# Nanobody designs against a tungstate transporter ATPase

A phenylalanine on a helix, with charged residues nearby, marks this site on the ATPase component of a tungstate ABC transporter from Bacillota. All structures and binding effects described here were predicted by computation, with no experimental measurements.

Target sequence, possibly a single domain: MKIEVVNAVKEYAGRKVLDIEHMVFKEGSIYGILGLNGSGKSTLLQSIAGFNKLNEGEIIYDGKDFNKVKDKISMMTQRPLLFNCSAGENIIMGLKFRKTPRKTVDARFEKYIKYFNINEILNKNGKRLSGGETQKVALFRTVILESDVIILDEPTASMDIESTLASETLIKDIMEDKRTVIFVTHDFYQAERIADYVIFMDKGKIIEQGETDNIFNNPKNAKVKMMLNK

Starting nanobody: QVQLVESGGGLVQPGRSLRLSCAASGYDGRFLLAAWYRQAPGKQRELVASILSNGDTYYADSVKGRFTISRDNGKNTVYLQMNSLKPEDTAVYYCNVNFGRYWGQGTQVTVSS

Numbering runs sequentially along each chain rather than following an antibody scheme. Each design edited the parent sequence, meaning the best nanobody so far, and was compared with it.

## 1. I51G/L52F

I51G/L52F was expected to hurt binding severely, and the parent sequence stayed. In the binder's CDR2, Leu52 had packed against the target's Ile113 and Asn119, while Ile51 only grazed Asn119. The variant could not be placed reliably. Glycine may have loosened the loop, or the larger ring may have crowded the interface.

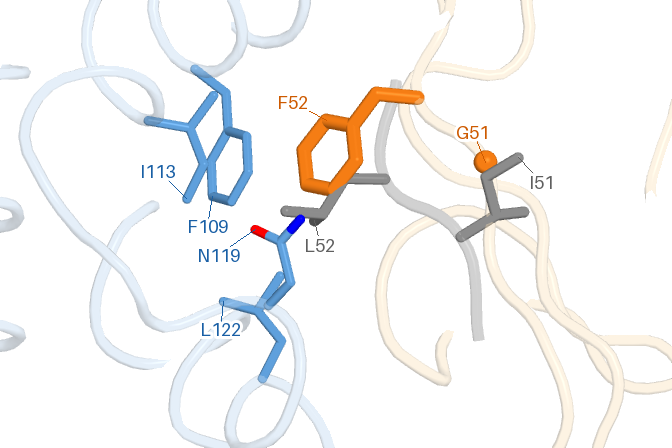
I51G/L52F near target Phe109, Ile113, Asn119 and Leu122, with old side chains gray, new ones orange and target residues blue. The close-ups each come from a single predicted structure, whose polar contacts are dashed; the discussion ignores those that don't recur across predictions.

## 2. L33F/D56N

L33F/D56N was expected to hurt and was dropped. Leu33 in CDR1 had rested on the target's Leu122, and Asp56 in CDR2 had formed a backbone hydrogen bond with the target's Asn119. With no dependable pose for the variant, contacts could not explain the loss.

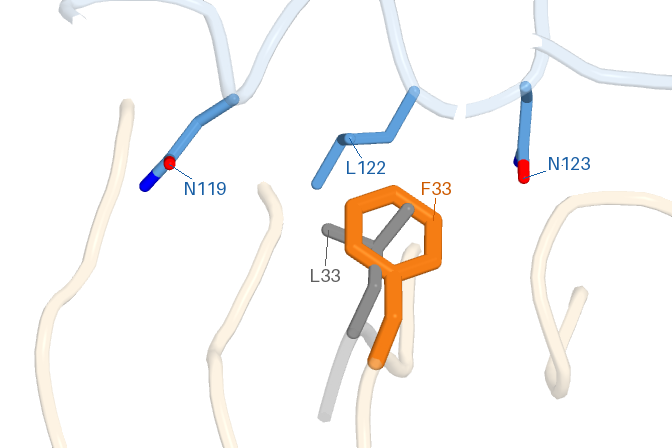
L33F beside target Asn119, Leu122 and Asn123.

## 3. D56V/Y58K

The CDR2 pair D56V/Y58K was also expected to hurt, leaving the parent sequence in place. Tyr58 had packed on the target's Glu120, and Asp56 had hydrogen-bonded to its Asn119. Lysine could in principle pair with glutamate, but no convincing complex emerged to support that.

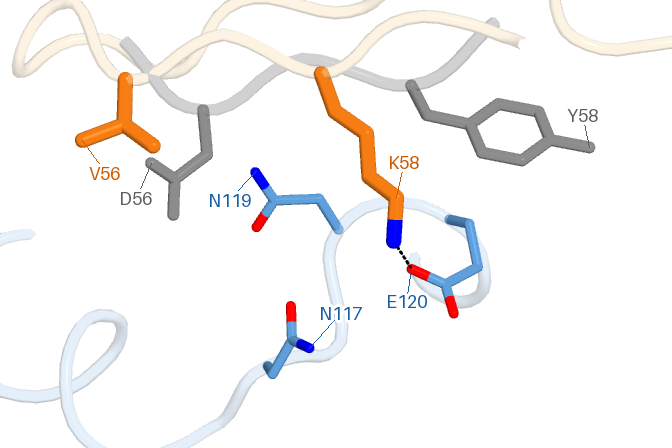
D56V/Y58K near target Asn117, Asn119 and Glu120.

## 4. D28E/N98Y

D28E/N98Y was expected to help and became the parent sequence. In CDR1, Asp28 had only brushed the target's Arg102, whereas Glu28 made a backbone hydrogen bond with it. In CDR3, Asn98 had lacked a steady partner, and Tyr98 laid its ring against the target's hydrophobic Ile92. Either contact could have contributed.

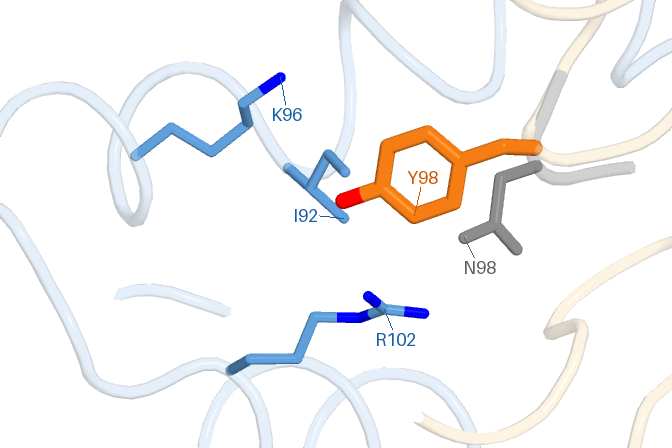
N98Y with target Ile92, Lys96 and Arg102.

## 5. Y27F/S50I

A large predicted loss followed Y27F/S50I, which was discarded. Tyr27 in CDR1 had hydrogen-bonded to the target's Arg102, and Ser50 in CDR2 to its Asn119. Both edits removed a hydroxyl, a possible cause, though the variant's pose was too uncertain to confirm it.

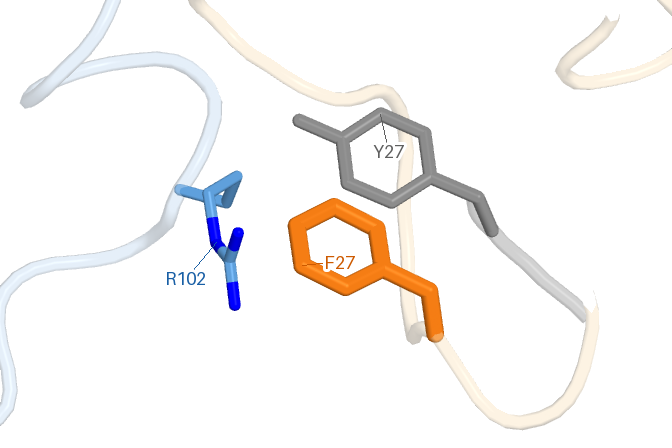
Y27F beside target Arg102.

## 6. R30S/A34M

R30S/A34M, both in CDR1, was expected to help greatly and was carried forward. Arg30 had formed a salt bridge with the target's Glu110, while Ser30 merely skimmed its Arg102. Neither Ala34 nor Met34 touched the target steadily.

The changes spread further. Binder Leu52 moved from target Asn119 to Phe109, and framework Tyr37 and Leu47 gained packing on target Asn123 and Asn119, respectively. Binder Arg101 no longer sat near the like-charged target Lys96, although binder Leu33 lost its packing on target Leu122. Better overall seating may have outweighed the lost salt bridge.

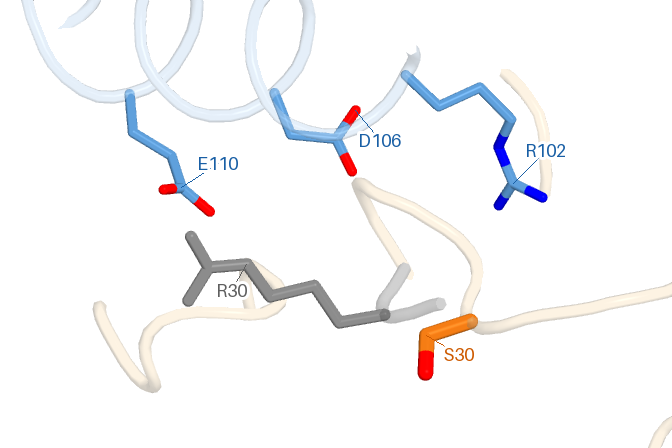
R30S among target Arg102, Asp106 and Glu110.

## 7. L32F/F99Y

L32F/F99Y was expected to hurt badly and was not kept. Leu32 in CDR1 had packed on the target's Asp106, Phe109 and Glu110. Phe99 in CDR3 had occupied a patch formed by the target's Gly88, Glu89, Ile92, Phe109 and Leu122, with a backbone hydrogen bond to Ser86. In the variant's different pose, Phe32 took that patch and Tyr99 lay against target Asn119. The largely nonpolar patch may have preferred a ring without a hydroxyl.

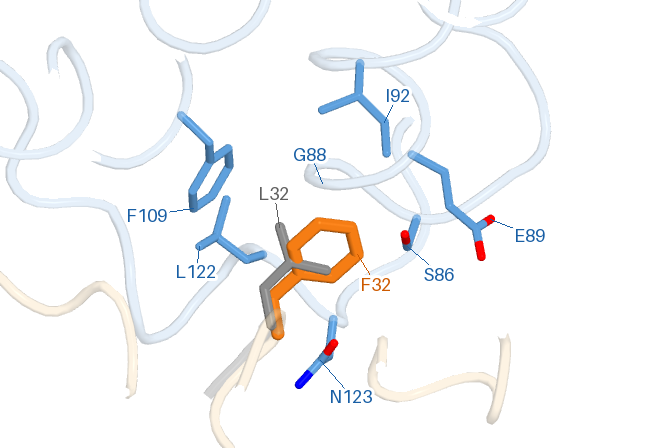
L32F with target Ser86, Gly88, Glu89, Ile92, Phe109, Leu122 and Asn123, the old binder overlaid on the new pose.

## 8. L33Y/N96S

With L33Y/N96S, the edits were expected to help, giving a new parent sequence. Tyr33 packed on the target's Leu122, which Leu33 by then scarcely reached. In CDR3, Ser96 hydrogen-bonded to the target's Asn123, where Asn96 had made only glancing contact. A longer aromatic side chain and a compact hydroxyl plausibly fitted these neighbouring spots, but their contributions were not separated.

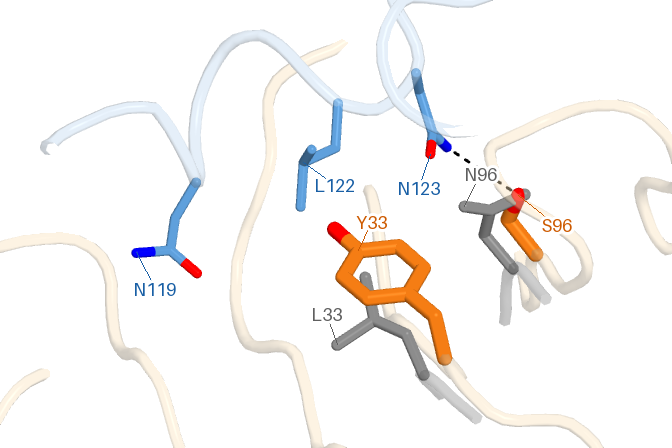
L33Y/N96S facing target Asn119, Leu122 and Asn123.

## 9. Y27Q/Y33E

Y27Q/Y33E was expected to hurt considerably, so the parent sequence stood. Gln27 still packed on the target's Arg102, but Glu33 lost the contact with its Leu122, a poor partner for a charge. Binder Ser96 and Gly100 lost their hydrogen bonds to target Asn123, and binder Phe99 lost its bond to target Ser86. Binder Tyr98 gained packing on target Ile92, which apparently did not compensate.

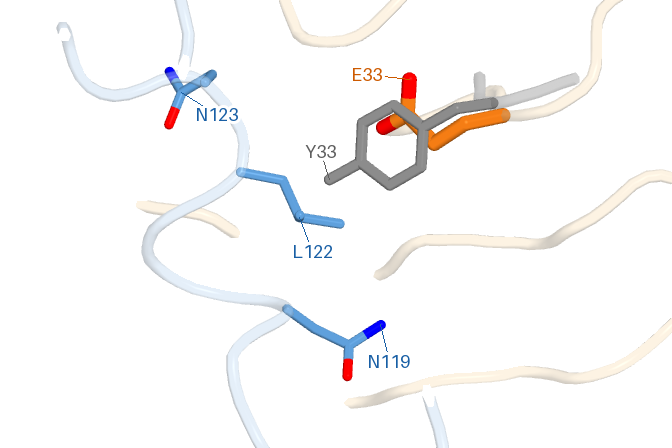
Y33E near target Asn119, Leu122 and Asn123.

## 10. E28Q/F99Y

Predicted binding fell sharply with E28Q/F99Y, and neither edit was retained. Gln28 lost the backbone hydrogen bond to the target's Arg102. Tyr99 stayed on the same patch and kept its bond to target Ser86, but no longer packed on Glu89 or Leu122. Binder Ser53 lost a backbone bond to target Glu110, binder Tyr98 left target Glu89, and binder Arg101 again approached target Lys96. The added hydroxyl or the lost negative charge may have unsettled the fit.

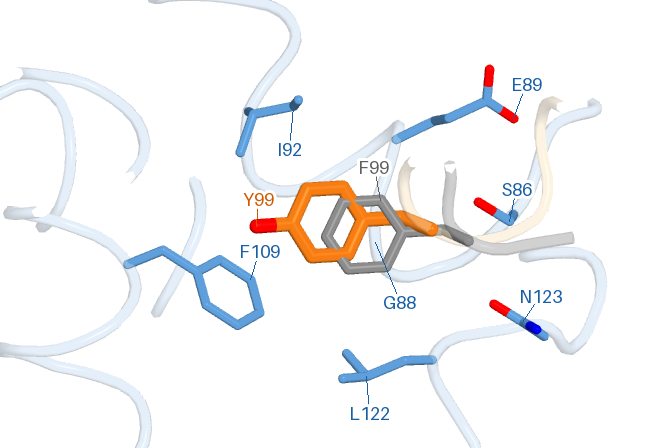
F99Y among target Ser86, Gly88, Glu89, Ile92, Phe109, Leu122 and Asn123.

## 11. S53Y/G100Q

S53Y/G100Q was expected to hurt heavily and was set aside. Ser53 in CDR2 had held the target's Glu110 through backbone and side-chain hydrogen bonds, and Gly100 in CDR3 had made a backbone bond with its Asn123. No trustworthy pose was found. Either small residue may have allowed a close approach that its replacement prevented.

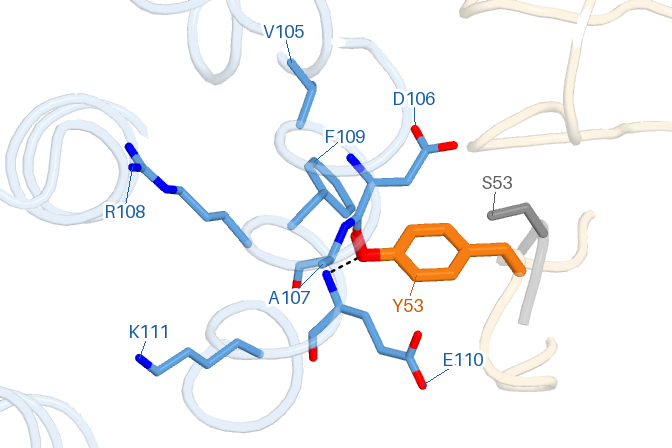
S53Y beside the target stretch from Val105 to Lys111.

## 12. E28D/S53R

E28D/S53R was expected to make little difference, and the parent sequence was kept. Asp28 preserved the backbone hydrogen bond to the target's Arg102. Arg53 exchanged serine's bonds to target Glu110 for a salt bridge with target Asp106. This acidic stretch seemed to accept either kind of polar partner.

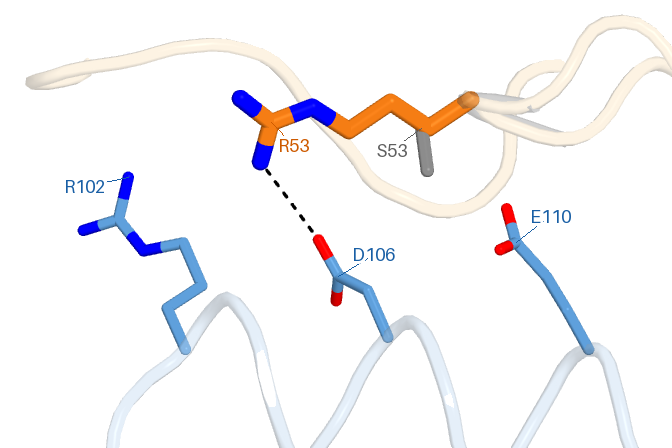
S53R near target Arg102, Asp106 and Glu110.

## 13. S53R/F99H

S53R/F99H was expected to hurt markedly and was rejected. The parent's contacts, from Ser53 to target Glu110 and from Phe99 to the patch around target Phe109, gave way to an unresolved pose. Since Arg53 had been tolerated in design 12, the smaller, more polar His99 was the likelier cause, though it was not tested alone.

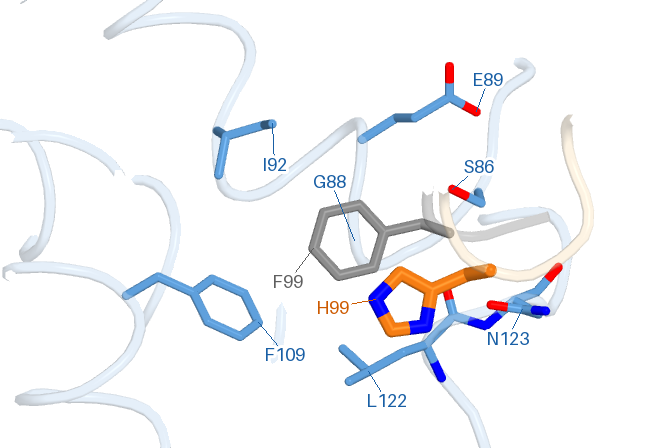
F99H overlaid on the earlier design's pose, with target Ser86, Gly88, Glu89, Ile92, Phe109, Leu122 and Asn123.

## 14. S30R/L52A

For S30R/L52A the prediction was a steep loss, and the parent sequence remained. Ser30 had by then formed a backbone hydrogen bond with the target's Arg102, whereas Arg30 only grazed Arg102 and Asp106. Ala52 was apparently too short to reproduce leucine's packing on target Phe109 and Glu110. Binder Tyr33 shifted from target Leu122 to Phe109, and binder Ser53 and Tyr98 lost contacts with target Glu110 and Glu89, respectively.

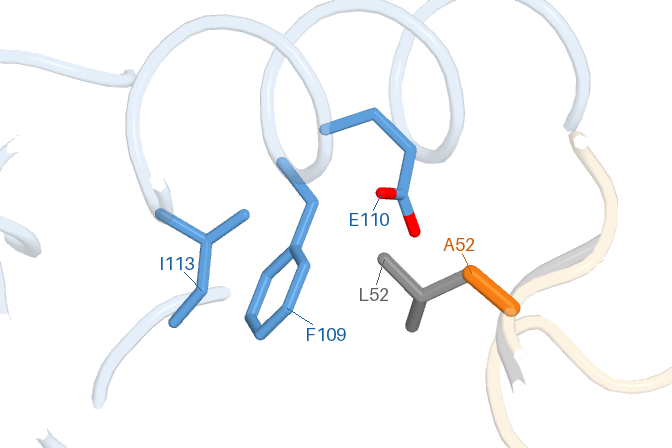
L52A facing target Phe109, Glu110 and Ile113.

## 15. L32T/Y58F

L32T/Y58F was expected to hurt and went no further. Thr32 kept packing on the target's Asp106 and Phe109 and added a hydrogen bond to Asp106, but lost Glu110. Phe58 still lay on target Asn119 and Glu120, without tyrosine's hydrogen bond to Glu120. New contacts from binder Ser53 to target Asp106 and binder Arg101 to target Glu89 seemingly fell short of offsetting those losses.

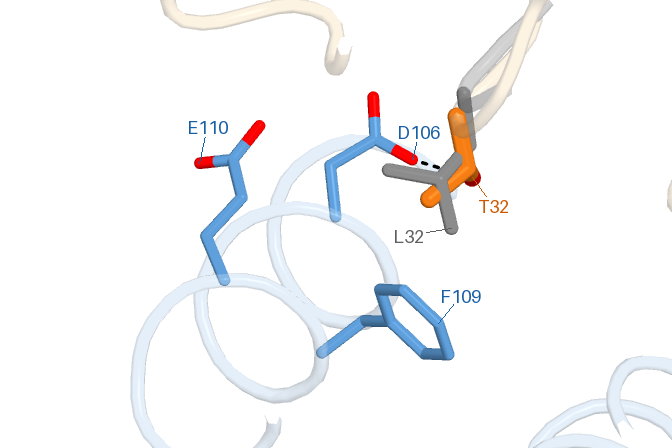
L32T against target Asp106, Phe109 and Glu110.

## 16. Y27F/S50D

Y27F/S50D was expected to hurt substantially and was not adopted. Phe27 packed on the target's Arg102 as tyrosine had, and Asp50, like serine, hardly reached its Asn119. Only binder Tyr98's packing on target Glu89 disappeared, so the contacts did not explain a loss this large.

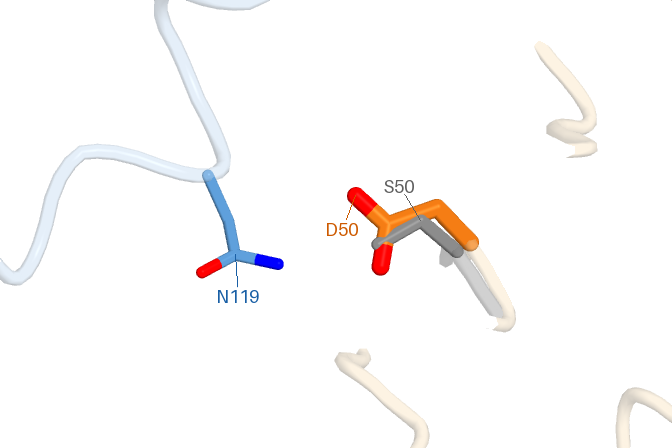
S50D near target Asn119.

## 17. L32H/G100S

L32H/G100S was expected to hurt greatly, leaving the parent sequence unchanged. Leu32 had packed on the target's Asp106, Phe109 and Glu110, and Gly100 had hydrogen-bonded to its Asn123. The variant had no reliable placement. Histidine may have fitted leucine's space poorly, or the CDR3 backbone may have needed glycine's flexibility.

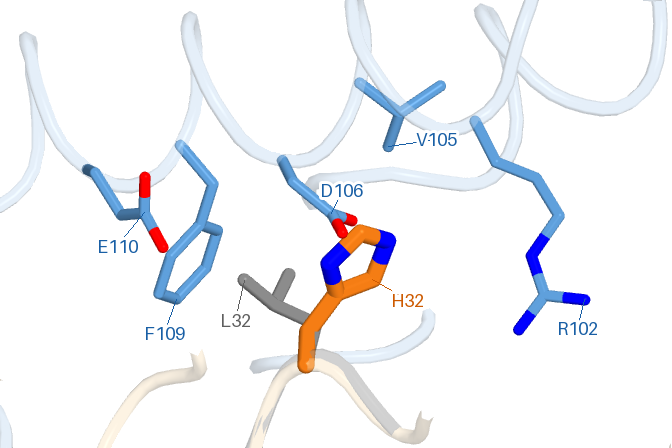
L32H overlaid on the earlier design's pose, with target Arg102, Val105, Asp106, Phe109 and Glu110.

## What the predictions favor

Design 8 was the best overall, carrying D28E/R30S/L33Y/A34M/N96S/N98Y. Its interface was confidently modelled, and its predicted binding was far better than that of the starting nanobody.

Final sequence: QVQLVESGGGLVQPGRSLRLSCAASGYEGSFLYMAWYRQAPGKQRELVASILSNGDTYYADSVKGRFTISRDNGKNTVYLQMNSLKPEDTAVYYCSVYFGRYWGQGTQVTVSS

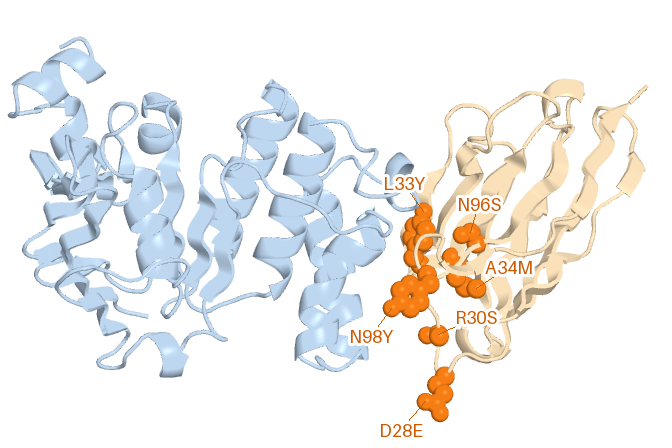
The final complex, with the target pale blue, the binder pale orange and side chains differing from the start as orange spheres.

The predictions favored a hydrophobic core around the target's Phe109 and Leu122, covered by binder Phe99, Leu32, Leu52 and Tyr33. Around it, target Arg102 took packing from binder Tyr27 and backbone bonds from an acidic residue at 28 and Ser30. Target Asn123 was held by binder Tyr37, Ser96 and Gly100. Target Glu110 bonded to binder Ser53 and Asn54, and target Glu120 to the hydroxyl of binder Tyr58. Binder Tyr98 packed on target Glu89 and hydrogen-bonded to Lys96, while binder Arg101 formed a salt bridge with Glu89.

Because edits came in pairs, single-position preferences remain inferences. On the binder, the predictions argued against a more polar ring at 99, a negative charge at 33, and replacing Leu32, Leu52 or Gly100. Designs that altered Tyr27, Ser50, Asp56 or Tyr58 also fared worse. Overall, they favored preserving the nonpolar packing and its hydrogen-bonded rim over adding a salt bridge.